An antibody Fv against a YciI family protein

The target is a YciI family protein from Gulosibacter sediminis: MPQYIIYFNQQWVSEHSLEWFAERGPLAAAVVEEMRKAGVLIFAAGVDDRVDAAVTAEPTGAGAKITNGLFAESEQHLGGLTLIEVADDAAAADWGGRLAEACGWPQQIRRVD

The starting Fv, with each chain numbered sequentially: VH: EVKLLESGPGLVAPSESLSITCTISGFSSTRNFISWIRQPPGKGLEWLGVISFNQQTAFNSLFKSRLSITRDNSKSQVFLEMDSLQTDDTAMYYCAKLKEFAYFEYWGQGTSVTVSS VL: EIVMTQSPKFMSTSIGDRVNITCKATQNVKNAVTWYQQKPGQSPQALIFLSKYRATGVPARFTGSGSGTDFTLTINNVKSEDLADYFCLQMYGVPSTFGSGTKLEIK

Modelled complex:
């Protein structure tokens, strides 16, 4: 069965109230547990929000150059990801939609194969 | 390897103030929610309050007038302050980290505070 | 604040038995109830969250049920290591509130 990555941007998380997280956190936790119960969950994790702690490796032909920071300047940074294995694009969109509604922010769904 | 460690005064005189520090290690991210919970000897658990990564707080209304929770993200520390302690404030004090606002996933070992003259 | 009424306060049971511990909320807390185990001399540890899901590493003999106002923790096939205090917690309302606890003793 094909695999899909579901991910969201870090900036969606930082501006919400305690009441928002108290309402949405449990809903998101429940969707992830339903993925696990259905046997479709491969991996889910948040990503370190310290973008200045990231490193970039660039090819030089004679070895990689390692520099601090992200490889591209952007206002949007990866905040977290969920990897699933489902039958098709429609099933992946259904799970991603449930997660987006639960979290209250957009989820990007892309096939991995 | 996630660890929370409480550090407090041990003994406090009645009417004085309590200050406890929770030091968090084993996390790479600063995006966490920390609660304070206490347990009087031989009794149940009592939720005191919570602080978010962006400094928002909520308190148990029974304690709100004498509690303060603050944090220093650069040191990975969260602070509990409590004023006007009385003997019935004697308890084990815990800090705990929430998982997705669903449950306390990691607990410190607790620090014992005795209020006695 | 939402009061969680937990029962029984004390229970003595035998290895292999089935134990039910209940919590009743004064208001609808949906499924936002967690069950904690506190072994002697230890910090609490989560068993069941969102009324029915097991926390990581929790044996299948621990199950949870209920929604709204009535919640049950079930321990099937009780073992000697289950000697502990058990607490429910609601996190639907602020303040979050714990049940008064159940002390489980093994005969």
């Amino acid at each position: 069965m094909p695999q899909y990555i579901i991910y969201f941007n870090q900036q969606w998380v930082s501006e919400h109230s305690l009441e928002w997280f108290a309402e949405r956190g449990p809903l998101a936790a429940a969707v992830v547990e339903e993925m696990r119960k259905a046997g479709v969950l491969i991996f889910a994790a948040g990503v370190d929000d310290r973008v200045d702690a990231a490193v970039t490796a660039e090819p030089t032909g004679a070895g990689a150059k390692i520099t601090n920071g992200l490889f591209a300047e952007s206002e949007q940074h990866l905040g977290g990801l969920t990897l699933i294995e489902v039958a098709d694009d429609a099933a992946a969109a259904d799970w991603g939609g449930r997660l987006a509604e639960a979290c209250g922010w957009p989820q990007q769904i892309r096939r991995v194969d | 390897e996630v660890k929370l460690l409480e550090s407090g005064p041990g003994l406090v005189a009645p009417s004085e103030s309590l200050s406890i520090t929770c030091t968090i290690s084993g996390f790479s991210s600063t995006r966490n929610f920390i609660s304070w919970i206490r347990q009087p000897p031989g009794k149940g658990l009592e939720w005191l309050g919570v602080i978010s990564f962006n400094q928002q707080t909520a308190f148990n209304s029974l304690f709100k007038s004498r509690l303060s929770i603050t944090r220093d993200n650069s040191k990975s520390q969260v602070f509990l302050e409590m004023d006007s302690l009385q003997t019935d404030d004697t308890a084990m004090y815990y800090c705990a980290k929430l998982k997705e606002f669903a449950y306390f996933e990691y607990w410190g070992q607790g620090t014992s505070v005795t209020v006695s003259s | 604040e939402i009061v969680m009424t937990q029962s029984p306060k004390f229970m003595s049971t035998s290895i292999g038995d089935r134990v039910n511990i209940t919590c009743k909320a004064t208001q609808n807390v949906k499924n936002a109830v967690t069950w904690y185990q506190q072994k002697p001399g230890q910090s609490p540890q989560a068993l069941i969250f969102l009324s029915k899901y097991r926390a990581t590493g929790v044996p299948a003999r621990f199950t949870g049920s209920g929604s709204g106002t009535d919640f049950t923790l079930t321990i099937n096939n009780v073992k000697s290591e289950d000697l502990a205090d058990y607490f429910c917690l609601q996190m639907y309302g602020v303040p979050s509130t714990f049940g008064s606890g159940t002390k489980l003793e093994i005969k």

The site is a helical surface with flanking loops. The heavy chain covers target Leu18 and Phe21 and reaches the loop carrying Asp49, while the light chain lies farther along, over Pro26, Ala30, Glu33 and Glu34. All structures and binding effects here are computed, not measured. Each mutant is compared with the parent, meaning the best design so far.

The heavy N54R mutant's affinity is estimated to be lower than the parent's. In CDR-H2, Asn54 hydrogen-bonds to the backbone of target His16, whereas the longer arginine reaches Ser14 instead. Heavy Arg31 gains backbone partners, but heavy Ser29 and Thr30 lose bonds to target Asp49, which may be the real cost.

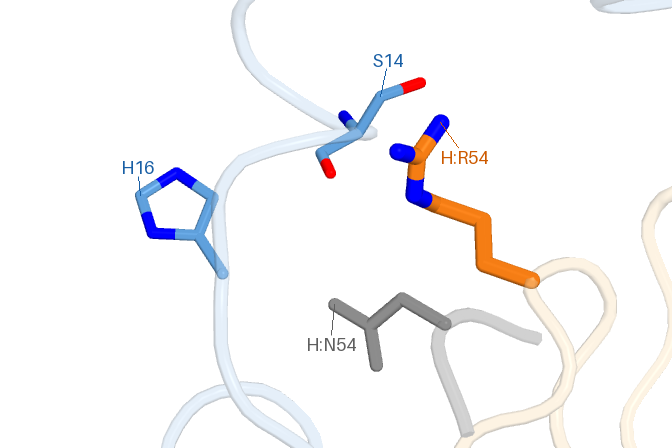
Heavy N54R beside target Ser14 and His16, with the old side chain gray, the new one orange and target residues blue. Here and below, any dashes link polar atoms that lie close in one sampled model; the description keeps to bonds found in a majority of the models.

Heavy F53I/Q56L brings a large predicted loss in affinity. In the parent's CDR-H2, Phe53 rests against target Ser14 and Phe21, and Gln56 bonds to the backbone of His16 and Leu18. The mutant gives up both an aromatic ring and an amide and cannot be placed reliably, so I cannot divide the blame.

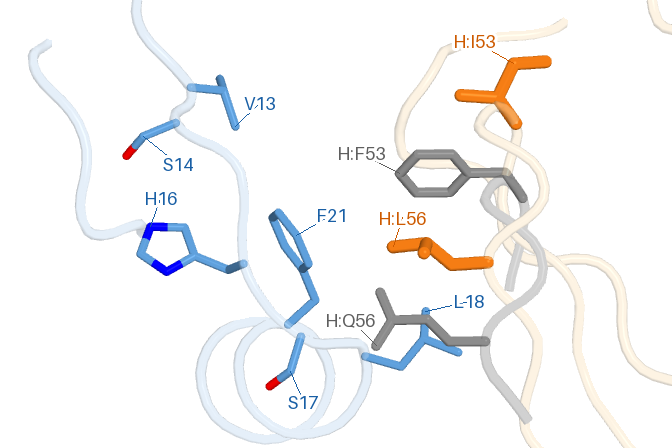
Heavy F53I/Q56L with target Val13, Ser14, His16, Ser17, Leu18 and Phe21.

Light F49Y/Y53R is predicted to destabilize the complex severely. Framework Phe49 touches target Glu33, while Tyr53 of CDR-L2 covers Ala30 and Glu33 and bonds to Glu34. Arginine might seem a natural partner for those acids, but the double mutant yields no dependable model.

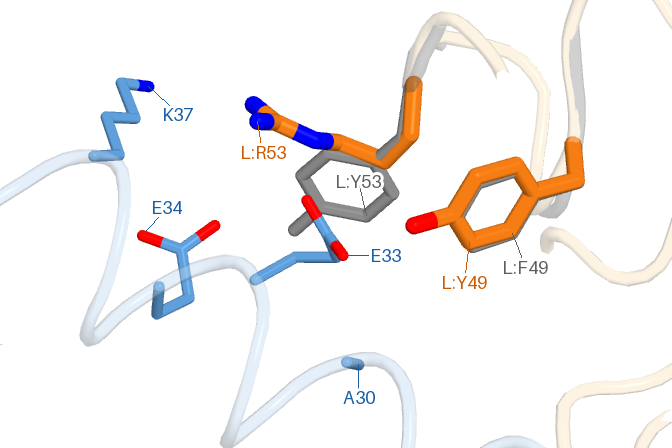
Light F49Y/Y53R, laid onto the parent's pose, with target Ala30, Glu33, Glu34 and Lys37.

Heavy E100N/F101G ranks far below the parent for predicted binding. In CDR-H3, Glu100 lies against target Gly25 and Ala29, and Phe101 against Leu18, Phe21 and Ala22. Both replacements merely graze the helix. I suspect the missing ring, since glycine leaves a hydrophobic patch uncovered, but the swaps are not separated.

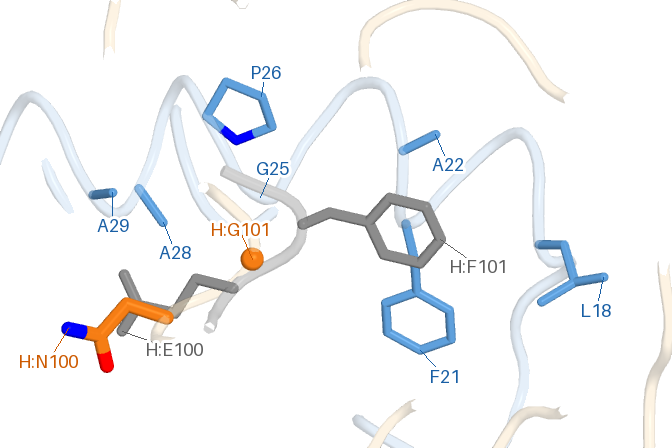
Heavy E100N/F101G with target Leu18, Phe21, Ala22, Gly25, Pro26, Ala28 and Ala29.

For heavy F33Y, estimated affinity falls far below the parent's. Phe33 of CDR-H1 sits against target Leu18 and Phe21, and the tyrosine mutant has no trustworthy pose. This greasy spot may have no room for even a hydroxyl.

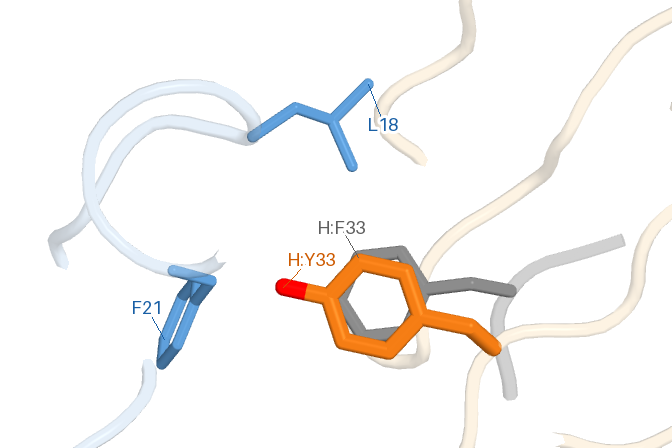
Heavy F33Y with target Leu18 and Phe21.

Heavy E100K comes out as a large loss in computed affinity. Glu100 faces the small, uncharged target residues Gly25 and Ala29, and with lysine the binding mode becomes uncertain. A long cation is perhaps hard to accommodate so close to the helix.

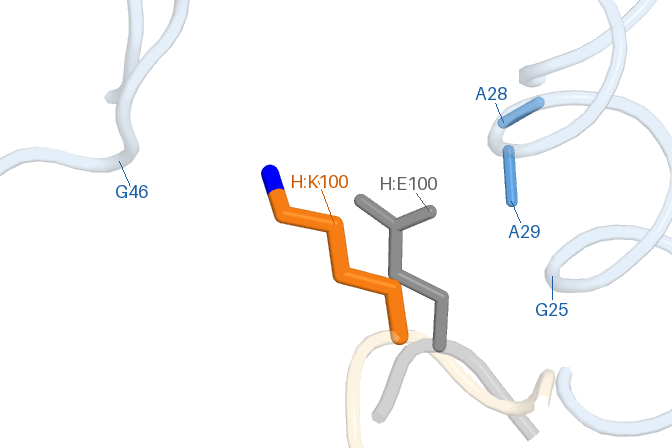
Heavy E100K with target Gly25, Ala28, Ala29 and Gly46.

Heavy S28D strongly destabilizes the modelled complex. Ser28 of CDR-H1 makes a backbone hydrogen bond with target Arg50, but aspartate keeps no lasting contact, and heavy Ser29 and Thr30 lose bonds to Asp49. Repulsion from target Asp48 and Asp49 is a plausible cause.

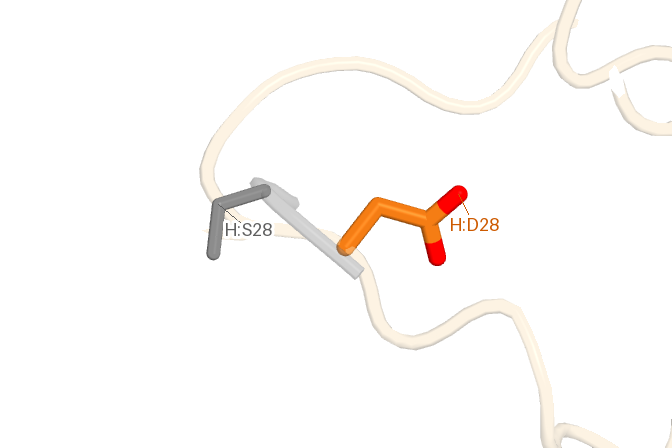
Heavy S28D, with the parent laid onto the new pose and no target residue close enough to draw.

Heavy E100D/light L50P ranks far lower for predicted binding. The pose shifts: heavy Asp100 leaves target Gly25 and Ala29 and just brushes Phe8, while light Pro50 in CDR-L2 gives up the leucine's hold on Pro26 and Ala30 and only skims Ala29. Either swap could be responsible.

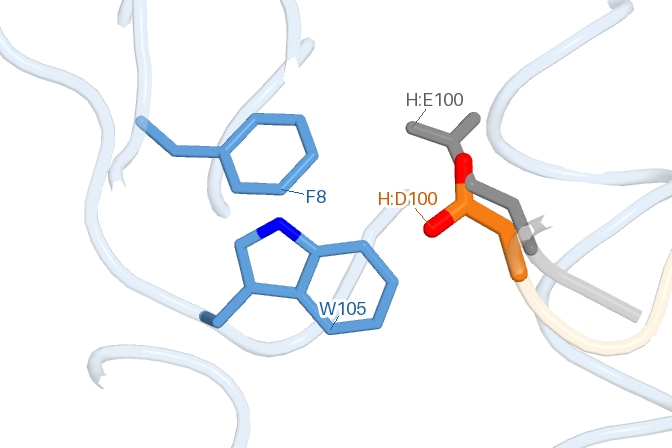
Heavy E100D with target Phe8 and Trp105, the parent laid onto the new pose.

The affinity of heavy E100N/light A32Y is estimated to be higher than the parent's. Heavy Asn100 keeps target Gly25 but lets go of Ala29. In CDR-L1, where Ala32 has no steady contact, tyrosine lies against target Glu23 and Pro26 and bonds to the Glu23 backbone. Heavy Ala102 and light Phe49 also gain helix contacts, though heavy Asn54 loses its bond to His16. Filling a gap with a ring is an attractive explanation, but neither swap is tested alone. This mutant becomes the parent.

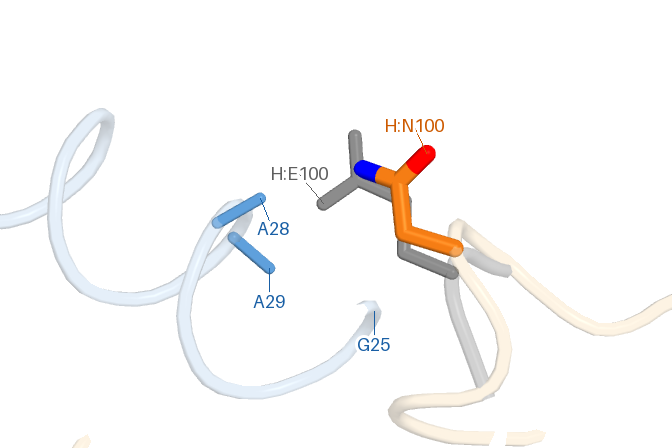
Heavy E100N with target Gly25, Ala28 and Ala29.

Heavy Q56M gives a large predicted drop in affinity, and no reliable pose. Methionine cannot reproduce the glutamine's hydrogen bonds to the backbone of target His16 and Leu18. Together with the earlier leucine, this suggests that the position needs a polar tip.

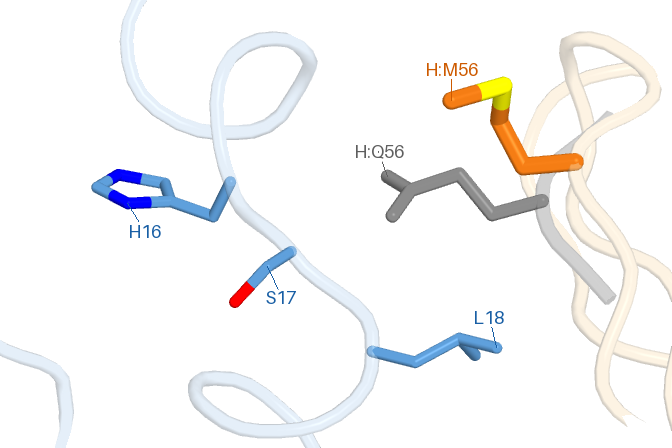
Heavy Q56M, laid onto the parent's pose, with target His16, Ser17 and Leu18.

Light Y53N is predicted to destabilize the complex greatly. Tyr53 now covers target Ala30 and Glu34 and bonds to the latter, whereas asparagine touches Glu33 and bonds to Lys37. Heavy Ser28 and Ser29 also lose bonds to the target's acidic loop. A new hydrogen bond apparently does not make up for the ring.

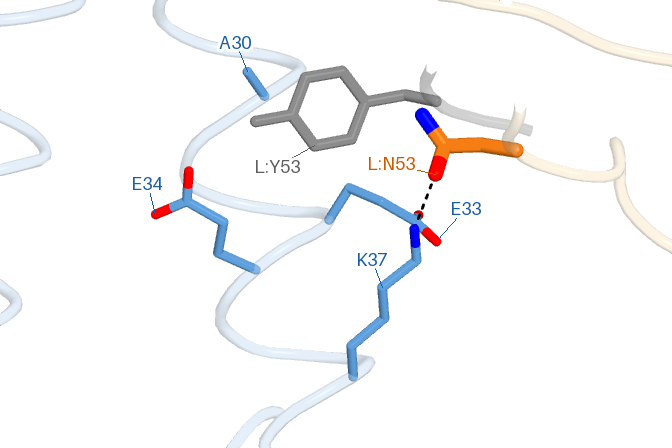
Light Y53N with target Ala30, Glu33, Glu34 and Lys37.

Light K52Q ranks about level with the parent for predicted binding. Lys52 of CDR-L2 has no steady partner, and glutamine only brushes target Lys37, as one might expect at the rim. The parent stays.

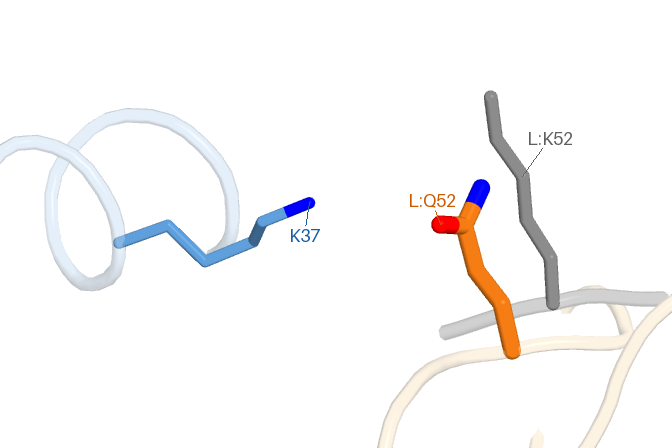
Light K52Q with target Lys37.

The light F49L mutant's estimated affinity is far below the parent's. Phe49 now spans target Ala29, Ala30 and Glu33, while leucine scarcely reaches Glu33, and light Tyr32 loses its packing against Glu23. The flat ring probably suits these small alanines better than a shorter, branched chain.

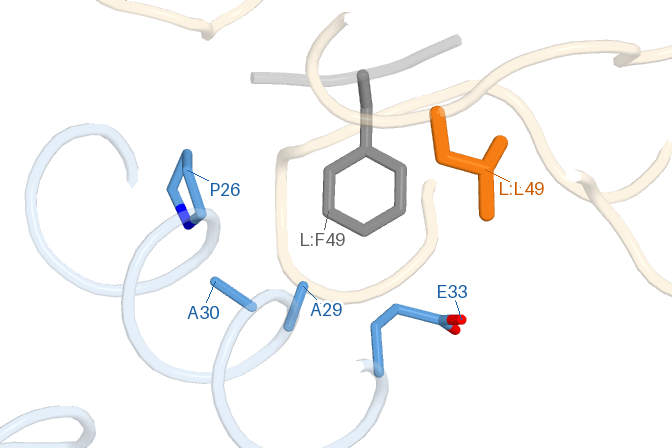
Light F49L with target Pro26, Ala29, Ala30 and Glu33.

Heavy F33W means a large loss in predicted affinity. Like tyrosine, tryptophan leaves no convincing pose, which suggests that the space against target Leu18 and Phe21 takes phenylalanine but nothing larger.

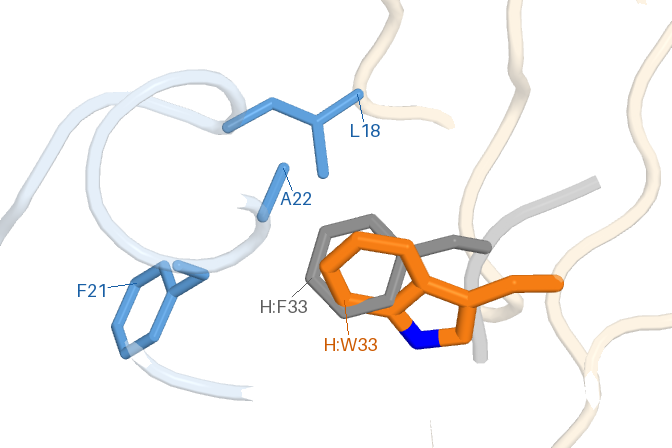
Heavy F33W with target Leu18, Phe21 and Ala22.

Light P95V stabilizes the modelled complex. Neither proline nor valine holds a contact with the target from this CDR-L3 position, but neighboring light Val94 now meets target Leu18 and Glu19. Removing the proline presumably lets the loop settle onto the helix. This mutant becomes the parent.

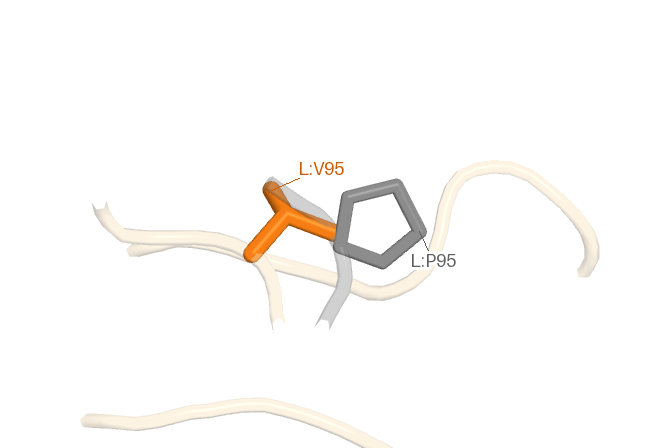
Light P95V, with no target residue close enough to draw.

Heavy Q56E ranks about equally with the parent for predicted binding. Glutamate still lies along target Ser17 and Leu18 and bonds to the Leu18 backbone, though the His16 bond goes. Similar shape and an oxygen to accept a hydrogen bond seem sufficient. The parent keeps glutamine.

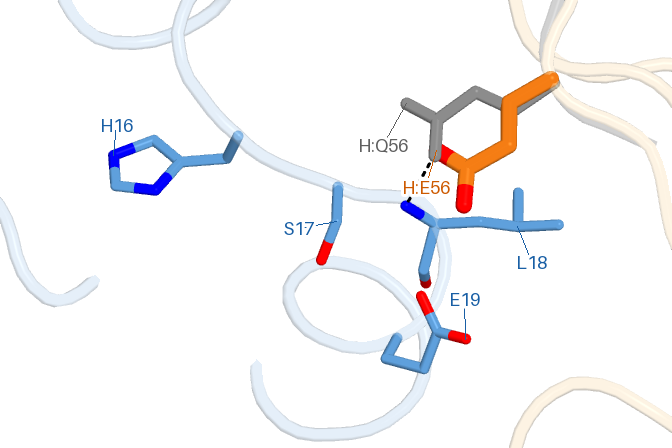
Heavy Q56E with target His16, Ser17, Leu18 and Glu19.

The light S51A mutant's affinity is estimated to be close to the parent's. Neither side chain engages the target from this CDR-L2 position, and the swap is not kept.

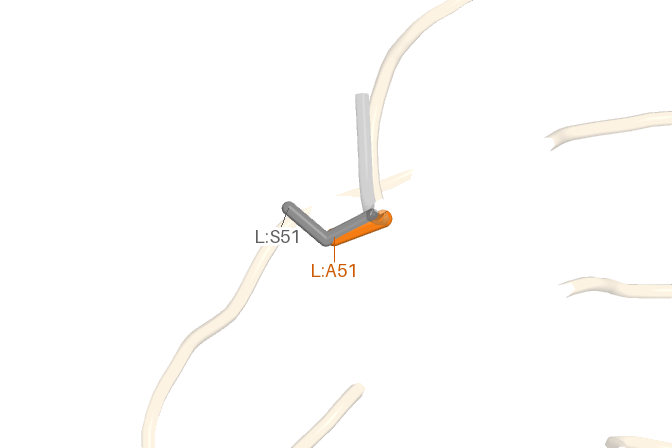
Light S51A, with no target residue close enough to draw.

The best design carries heavy E100N and light A32Y/P95V, and is predicted to bind better than the start, with a confidently modelled interface: VH: EVKLLESGPGLVAPSESLSITCTISGFSSTRNFISWIRQPPGKGLEWLGVISFNQQTAFNSLFKSRLSITRDNSKSQVFLEMDSLQTDDTAMYYCAKLKNFAYFEYWGQGTSVTVSS VL: EIVMTQSPKFMSTSIGDRVNITCKATQNVKNYVTWYQQKPGQSPQALIFLSKYRATGVPARFTGSGSGTDFTLTINNVKSEDLADYFCLQMYGVVSTFGSGTKLEIK

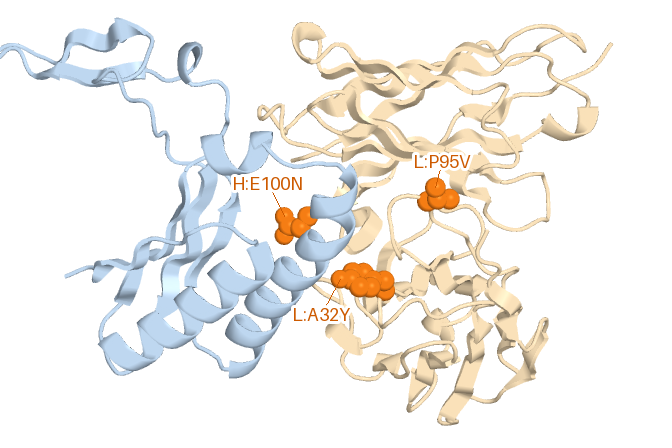
The final complex, target pale blue and binder pale orange, with side chains that differ from the start as orange spheres.

For this target, the predictions favor aromatic rings along the helical face, with polar anchors beside them. Heavy Phe33, Phe53 and Phe101 gather around target Phe21 and Leu18, and heavy 33 is best left as phenylalanine. Light Phe49 and Tyr53 cover the stretch from target Ala29 to Glu34, where smaller side chains fare badly. Light Tyr32 over target Glu23 and Pro26 is favored together with a small, neutral asparagine at heavy 100, where lysine should be avoided.

Heavy 56 wants a hydrogen-bonding partner for the target backbone, glutamine or glutamate, and not a hydrophobic chain. Heavy Ser28, Ser29, Thr30 and Arg31 hold the target's Asp48 to Arg50 loop, and the predictions argue against disturbing them, whether by an acid at heavy 28 or an arginine at heavy 54. Light 51 and 52 tolerate the modest swaps tried, while valine in place of proline at light 95 appears to help by bringing its neighbor onto the target.